Designing an antibody against a ThiS family protein

The surface to be covered on this ThiS family protein from Pelotomaculum runs from a short helical stretch, through a loop, into a strand. It offers a mixture of charged side chains, aromatic rings and exposed backbone to the binder, an antibody Fv. All structures here are computed, and every effect on binding is a prediction drawn from the modelled interface, with nothing measured.

Target sequence: MLVEMKVYGEISFFIPGARHGQTFKVEVPQGATIGMVLDKLGVPRNVFGLFLNGRHVTVDKVLNEGDKVYLLEALNGG

Starting design: VH: EVKLVESGGGLGQPGGSLRLSCATSGFTLGDYEMNWARQPPGKALEWLGFINSKILLGTTEYSASVKGRFTISRDNSQGILYLQMNTLRAEDSATYYCARSDYHRLAYWGQGTSVTVSS VL: DVLMTQTPLSLPVSLGDQASISCRFSQSLDDIYVSLYLEWYLQKSGQSPKLLIYKASNRASGVPDRFSGSGSGTDFTLKISRVEAEDLGVYYCFQSYDIPFTFGGGTKLEIK

Modelled complex:
């Protein structure tokens, strides 16, 4: 299934080819959590602000087809 | 050791086609964003496009100067990046480079291959 | 497209001089993240470009500390504190903030 992602600031440097503020898509298994997606991308869990479809969430949240995941830097992290 | 070697340059005809190859070694090609750039004789470098990592679905982007005429592809099993150049023009005469992105920087470059398009 | 104006186009120096090269975006981007995607490359005669500076101010591995980058927003500068013969060649700024990515026009650093 495909999920849509956007990352901001230096978070883009964890993901080869991702750029600040630009949308990209990631293919993940059915039933994948956000934490599993972060692991696949090489992004540390629980370091950044996580938003799913506009709501703040944790890494345990299960994803569905076409979900939108945003990653934001912590205020003092960058 | 990361290594990039371009080949397939030479003489082309206006309206014709050429395919350039970039043989890669020392890394897994599909894990990286890969770029093509060119430099006409005596002129500035020009970025042409990229193909993204497999994780980002191998999406491509192009400069306006080549969009619709050039296609970037790769064979991840053989470790070869390609530039298909169609509808060649005299202004496509340049040295062509492949480059690997490391965290958005073009950290590794090949030696280049020369293309000449006669008018 | 993001256009960058690089000045000067030619910079004649004596060995040991300080050199300064400017790169300016043609339009204000008003984004503090632009510097993350601003780089400097050196291309020596007959060679491929080599990365010198990334994120506007960070030296790449093996780059001497006489090279320094600075700037933000629309204006970026590369300085060489004491030019050596191995520093001669053409310098390019490069942005990968916005697609399509663009190089500056180049600055040829050469002996007077």
């Amino acid at each position: 299934m495909l999920v849509e992602m956007k990352v901001y600031g230096e978070i883009s440097f964890f993901i080869p080819g991702a750029r600040h503020g630009q949308t990209f898509k990631v293919e993940v298994p059915q039933g994948a959590t956000i934490g599993m997606v972060l692991d696949k991308l090489g992004v540390p869990r629980n370091v950044f602000g996580l938003f799913l479809n506009g709501r703040h969430v944790t890494v345990d949240k299960v994803l569905n087809e076409g979900d939108k995941v945003y990653l934001l830097e912590a205020l003092n992290g960058g | 050791e990361v290594k990039l070697v371009e080949s397939g340059g030479g003489l082309g005809q206006p309206g014709g086609s050429l395919r350039l190859s970039c043989a890669t070694s020392g890394f897994t090609l599909g894990d990286y964003e890969m770029n093509w750039a060119r430099q006409p004789p005596g002129k500035a470098l020009e970025w042409l496009g990229f193909i993204n990592s497999k994780i980002l679905l191998g999406t491509t982007e192009y400069s306006a100067s080549v969009k619709g005429r050039f296609t970037i592809s790769r064979d991840n099993s053989q470790g070869i990046l390609y530039l298909q150049m169609n509808t060649l023009r005299a202004e496509d005469s340049a040295t062509y480079y492949c480059a690997r992105s490391d965290y958005h920087r073009l950290a590794y470059w090949g030696q280049g291959t020369s293309v000449t398009v006669s008018s | 497209d993001v256009l960058m104006t690089q000045t000067p186009l030619s910079l004649p120096v004596s060995l040991g001089d300080q050199a300064s090269i400017s790169c300016r975006f043609s339009q204000s981007l008003d984004d503090i993240y632009v510097s993350l995607y601003l780089e400097w490359y050196l291309q020596k005669s007959g060679q491929s470009p080599k990365l010198l500076i990334y994120k506007a101010s960070n030296r790449a591995s093996g780059v001497p500390d006489r090279f320094s980058g600075s700037g933000s927003g629309t204006d970026f500068t590369l300085k060489i504190s004491r030019v050596e013969a191995e520093d001669l060649g053409v310098y390019y700024c490069f942005q990968s903030y916005d697609i399509p990515f663009t190089f500056g026009g180049g600055t040829k650093l050469e002996i007077k």

Binder residues carry HC or LC for the heavy or light chain, and residues without a chain label belong to the target. Numbering is sequential along each chain. Each trial is compared with the incumbent, the best design so far.

Problem: Trial 1 makes the swap HC His104→Asp in CDR-H3. What happens when a small acid replaces the ring?

Solution: The variant ranks worse. The histidine hydrogen-bonds to the backbone of target Ser12 and Ala18 and rests against Phe13, Ala18 and Arg19. With aspartate the binder cannot be placed reliably, so we can only infer that the starting design draws some support from the ring.

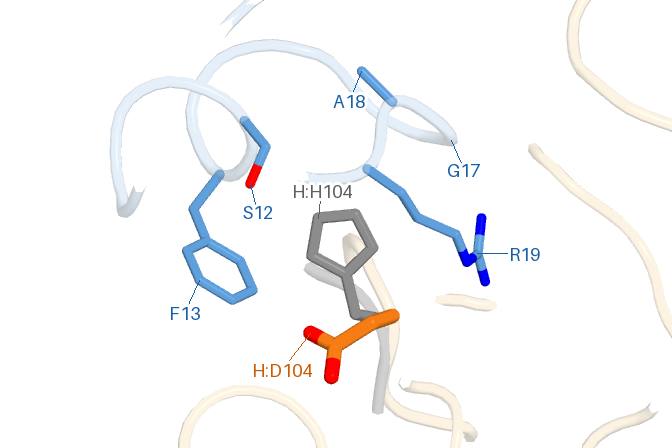
HC His104→Asp, with the old side chain gray, the new one orange, and target residues including Ser12, Phe13, Ala18 and Arg19 blue. Only one of the repeated predictions is pictured each time, with dashes for its possible hydrogen bonds; the text counts only contacts that most of the models share.

Problem: How does LC Leu36→Pro, in CDR-L1, fare in trial 2?

Solution: It underperforms in silico. Leucine lies against target Gly9, Glu10 and Phe13, whereas the proline variant has no dependable modelled position. Proline has less reach and restricts the backbone, either of which could spoil the fit against the helix.

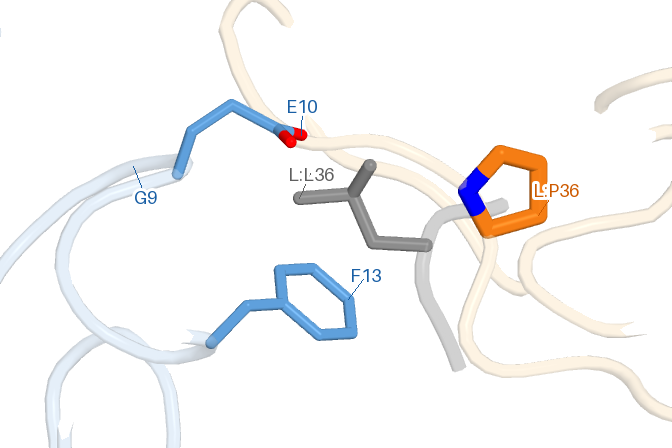
LC Leu36→Pro beside target Gly9, Glu10 and Phe13.

Problem: Trial 3 reverses a charge in CDR-H1 with HC Asp31→Lys. Does it matter?

Solution: Predicted binding is about the same, and the incumbent stays. Both side chains only graze target Pro16, which suggests a position too peripheral for charge to count.

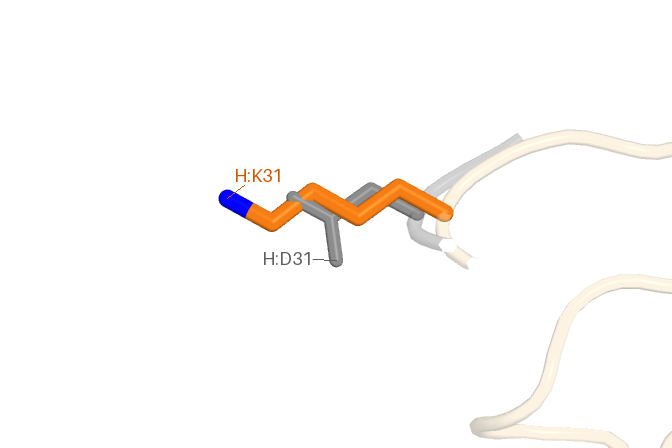
HC Asp31→Lys, with no target residue near enough to draw.

Problem: Trial 4 combines LC Tyr33→Gln/LC Leu36→Phe. What comes of removing one ring from CDR-L1 and adding another?

Solution: Predicted binding is weaker. The tyrosine covers target Gly9 and His20, and the leucine covers Gly9, Glu10 and Phe13. The new contacts are too uncertain to describe, and because the swaps come together, neither can be blamed alone.

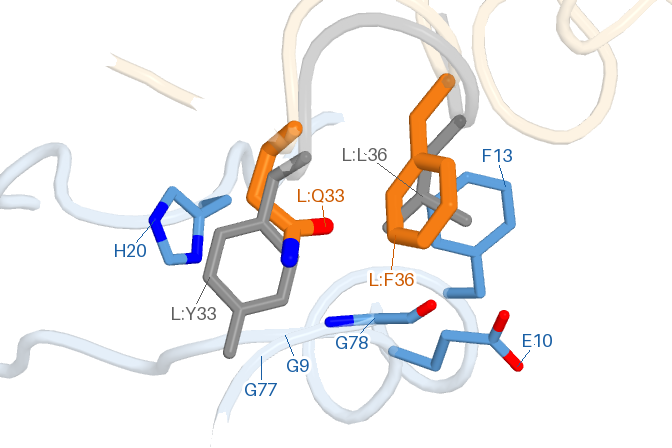
LC Tyr33→Gln/LC Leu36→Phe with target residues including Gly9, Glu10, Phe13 and His20.

Problem: What do you expect from LC Tyr37→Arg, also in CDR-L1, in trial 5?

Solution: It ranks far worse. Tyrosine hydrogen-bonds to target Ser12 and the His20 backbone while sitting against Phe13 and His20. The arginine variant yields no trustworthy arrangement. A flexible, charged chain probably cannot reproduce that combination of flat ring and well-placed hydroxyl.

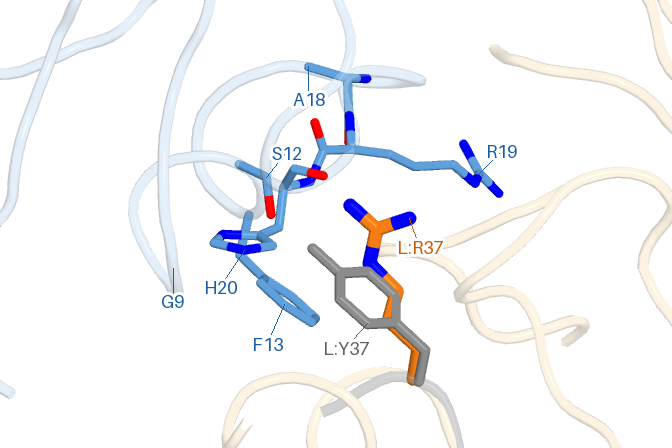
LC Tyr37→Arg, with the variant laid onto the earlier design's pose, near target Ser12, Phe13, Arg19 and His20.

Problem: Trial 6 returns to CDR-H3 with HC His104→Phe. How does a nonpolar ring compare?

Solution: The two rank about equally, so histidine stays. Phenylalanine gives up the backbone hydrogen bonds but lies against target Ser12, Phe13, Gly17, Ala18 and Arg19, while HC Asn52 loses its contact with Gly17. Broader packing may compensate, and those hydrogen bonds appear dispensable.

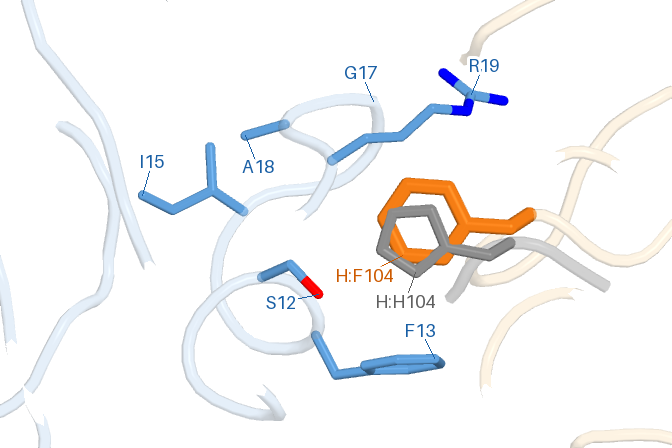
HC His104→Phe among target Ser12, Phe13, Ile15, Gly17, Ala18 and Arg19.

Problem: Trial 7 exchanges isomers in CDR-H2 with HC Leu56→Ile. What does moving a branch do?

Solution: The variant ranks far better and becomes the incumbent. Leucine touches target Gly17, Ala18 and Phe24, and isoleucine retains Gly17 and Phe24. Elsewhere, HC Ser53 settles against Pro16 and HC His104 stops packing against Ala18. These small shifts do not explain so large a gain, though branching nearer the backbone may steady the loop.

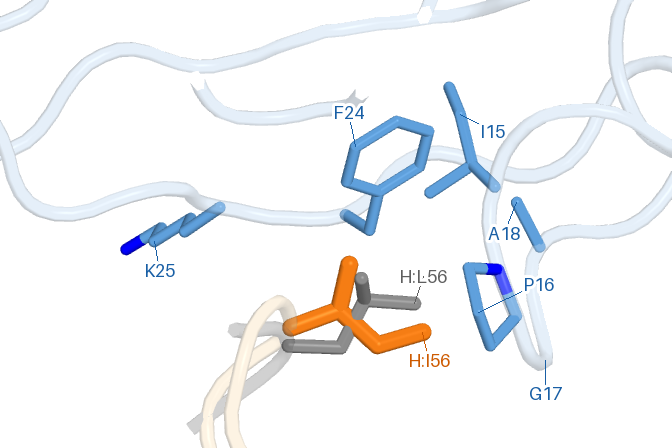
HC Leu56→Ile near target Pro16, Gly17, Ala18 and Phe24.

Problem: Trial 8 applies HC His104→Asp to this new incumbent. What is your call?

Solution: This time predicted binding is essentially unchanged, and the swap is not kept. Histidine here touches target Phe13, Gly17 and Arg19 and hydrogen-bonds to Arg19 and the Ala18 backbone. Aspartate meets only Phe13. Since the background differs from trial 1 only by HC Ile56, that residue seems to make the interface less dependent on the histidine.

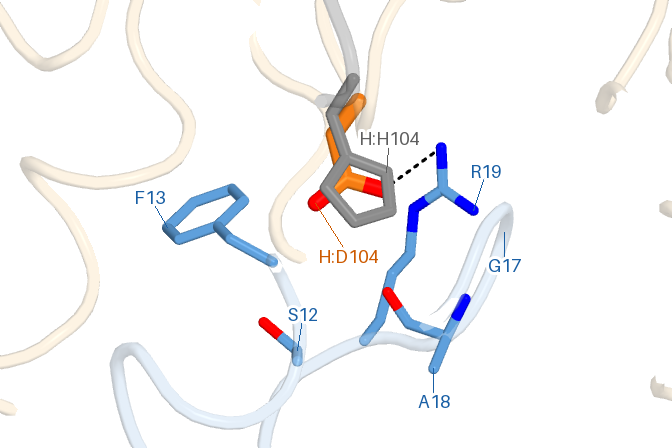
HC His104→Asp beside target Ser12, Phe13, Gly17, Ala18 and Arg19.

Problem: In trial 9, HC Ile56→Tyr puts a large aromatic in CDR-H2. How does it rank?

Solution: Far worse. Where isoleucine meets target Gly17 and Phe24, tyrosine spreads over Ala18, Gln22, Thr23 and Phe24 and hydrogen-bonds to the backbone of Arg19 and Gln22. HC Ile55 gains contacts too. However, HC Asn52 lets go of Gly17, and HC Ser53 loses its bond to the Pro16 backbone. The ring probably displaces the loop from a grip worth more than the new contacts.

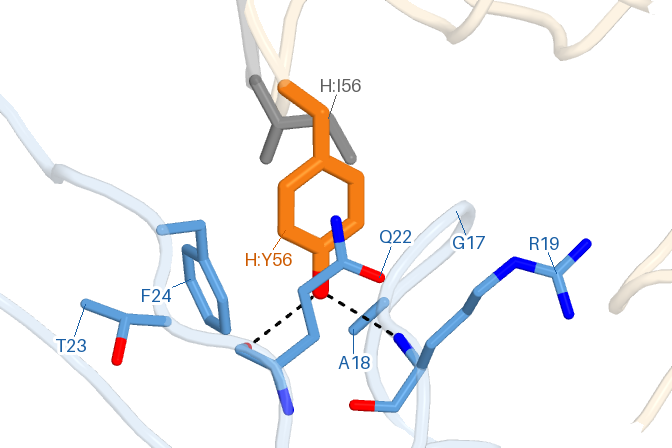
HC Ile56→Tyr, with the old binder laid onto the new pose, near target Ala18, Arg19, Gln22, Thr23 and Phe24.

Problem: Trial 10 alters CDR-H2 and CDR-L2 with HC Ile56→Thr/LC Lys55→Arg. One swap preserves branching and the other charge, so what follows?

Solution: Predicted binding is much weaker. Threonine keeps target Phe24 but loses Gly17, while arginine preserves lysine's salt bridge to Glu10 and its contact with Phe13. HC His104 shifts from Gly17 toward Ser12 and Ala18, and LC Tyr37 comes off Phe13. The smaller, more polar threonine is a plausible cause, but neither swap is tested alone.

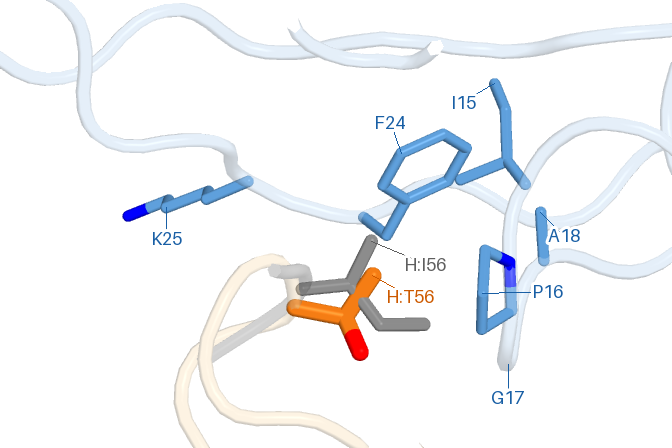
HC Ile56→Thr near target Pro16, Gly17, Ala18 and Phe24.

Problem: Trial 11 lengthens a CDR-H2 amide with HC Asn52→Gln. What is the effect of one more carbon?

Solution: The variant underperforms in silico by a wide margin. Both amides hydrogen-bond to the backbone of target Gly17, but only asparagine also nestles against it. HC His104 gains a bond to the Ser12 backbone. A close fit at this glycine seems important, although the contacts hardly account for the size of the drop.

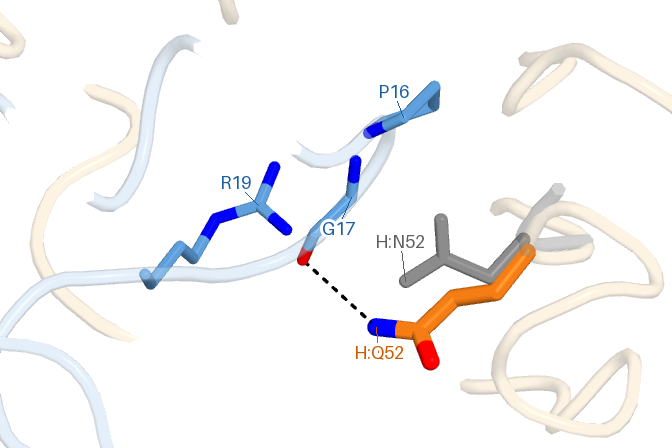
HC Asn52→Gln beside target Pro16, Gly17 and Arg19.

Problem: Trial 12 brings LC Phe101→Ser to CDR-L3. How does a small polar residue do in place of a ring?

Solution: It outperforms the incumbent in silico and is carried forward. Phenylalanine presses on target Arg19, which serine scarcely reaches, but HC Phe50 and LC Ile99 now close against that arginine. Removing bulk may let it settle between the two chains.

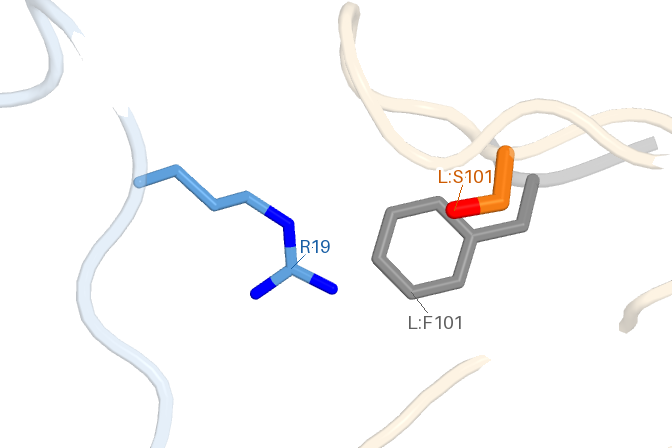
LC Phe101→Ser next to target Arg19.

Problem: What does removing a CDR-H1 charge with HC Asp31→Thr do in trial 13?

Solution: The ranking holds roughly level, and aspartate remains. Threonine, like aspartate and lysine, merely brushes target Pro16, again suggesting a tolerant edge position.

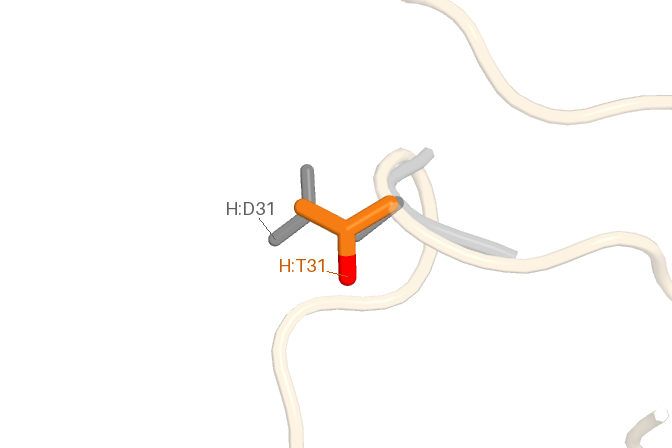
HC Asp31→Thr, with no target residue within drawing distance.

Problem: Trial 14 trades a CDR-H2 ring for an aliphatic chain with HC Phe50→Leu. Which way does it go?

Solution: It ranks worse. Leucine makes only glancing contact with target Arg19, where phenylalanine lies firmly. HC Asn52 also loses its hydrogen bond and packing at Gly17, and HC Ser53 its packing at Pro16. The ring may both support the arginine and position the rest of CDR-H2.

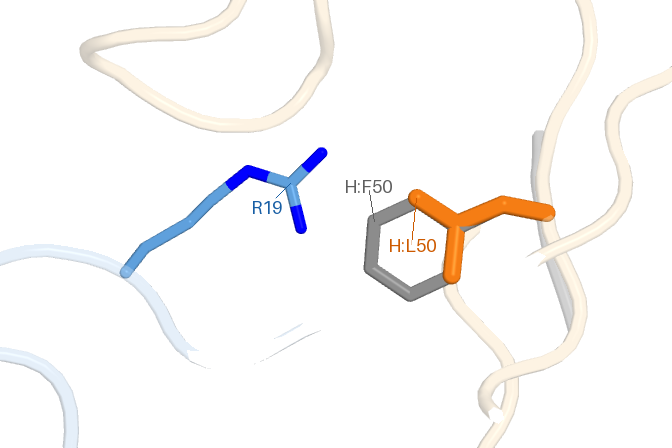
HC Phe50→Leu next to target Arg19.

Problem: Trial 15 replaces adjacent CDR-H3 rings through HC Tyr103→Asp/HC His104→Asn. What would you predict?

Solution: Predicted binding is stronger, and both swaps enter the incumbent. Tyrosine touches target Phe13 and Pro16, while aspartate keeps only Phe13. Histidine touches Phe13, Gly17 and Arg19 and bonds to the Ala18 backbone, while asparagine keeps only Arg19. Lost contacts do not explain a gain. Smaller residues might relieve crowding, but neither swap can be credited separately.

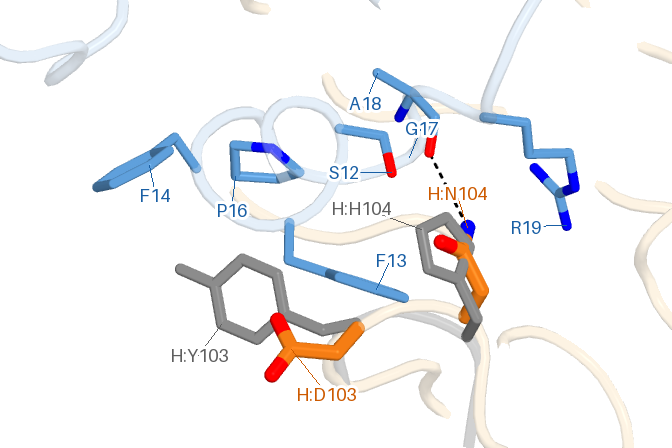
HC Tyr103→Asp/HC His104→Asn near target Phe13, Pro16, Gly17, Ala18 and Arg19.

Problem: In trial 16, how does LC Tyr97→His in CDR-L3 compare?

Solution: It ranks about the same and is not adopted. Either residue hydrogen-bonds to target Gln22 through its own backbone, which probably makes the side chain secondary.

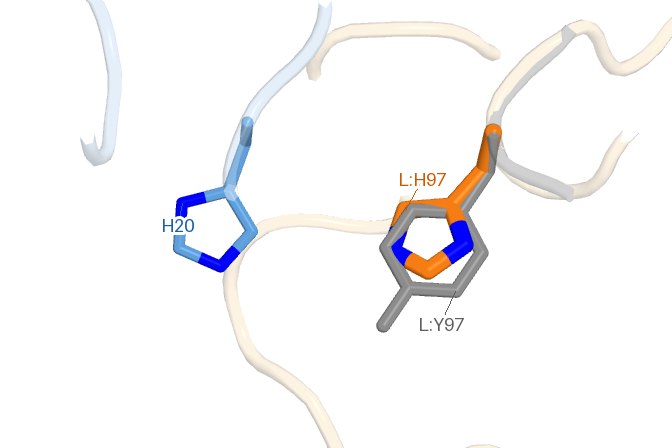
LC Tyr97→His beside target His20.

The best design overall is that of trial 15, carrying HC Leu56→Ile/HC Tyr103→Asp/HC His104→Asn/LC Phe101→Ser. It ranks far better than the start, and its interface is predicted with confidence.

Final design: VH: EVKLVESGGGLGQPGGSLRLSCATSGFTLGDYEMNWARQPPGKALEWLGFINSKIILGTTEYSASVKGRFTISRDNSQGILYLQMNTLRAEDSATYYCARSDDNRLAYWGQGTSVTVSS VL: DVLMTQTPLSLPVSLGDQASISCRFSQSLDDIYVSLYLEWYLQKSGQSPKLLIYKASNRASGVPDRFSGSGSGTDFTLKISRVEAEDLGVYYCFQSYDIPSTFGGGTKLEIK

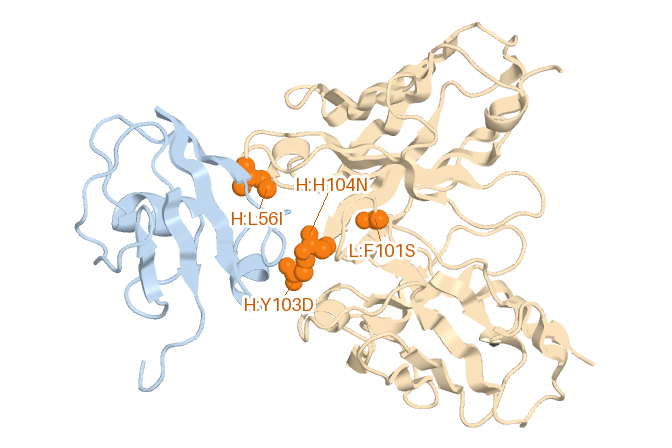
The whole final complex, with the target pale blue, the binder pale orange and the side chains that differ from the start as orange spheres.

What, then, does this target want? Around its Pro16, Gly17 and Phe24, the predictions favor a closely fitted CDR-H2: a short amide at HC Asn52, a small hydrogen-bonding residue at HC Ser53 and a compact, beta-branched hydrophobe at HC Ile56. Around target Arg19, they favor a salt bridge from HC Glu33, which no trial varies, and nonpolar support from HC Phe50 and LC Ile99, with a small LC Ser101 leaving room. Along the target's helix and His20, they favor keeping aromatic LC Tyr33 and LC Tyr37, aliphatic LC Leu36, and positive LC Lys55 opposite Glu10. In CDR-H3 they prefer the small polar pair HC Asp103 and HC Asn104, while HC Asp31 and LC Tyr97 tolerate the swaps tried.

The predictions argue against lengthening HC Asn52, replacing HC Ile56 with a bulky ring, shrinking HC Phe50, or exchanging LC Leu36 for proline or LC Tyr37 for arginine. On this surface, they reward preserving the fit against the target's loop more than adding contacts.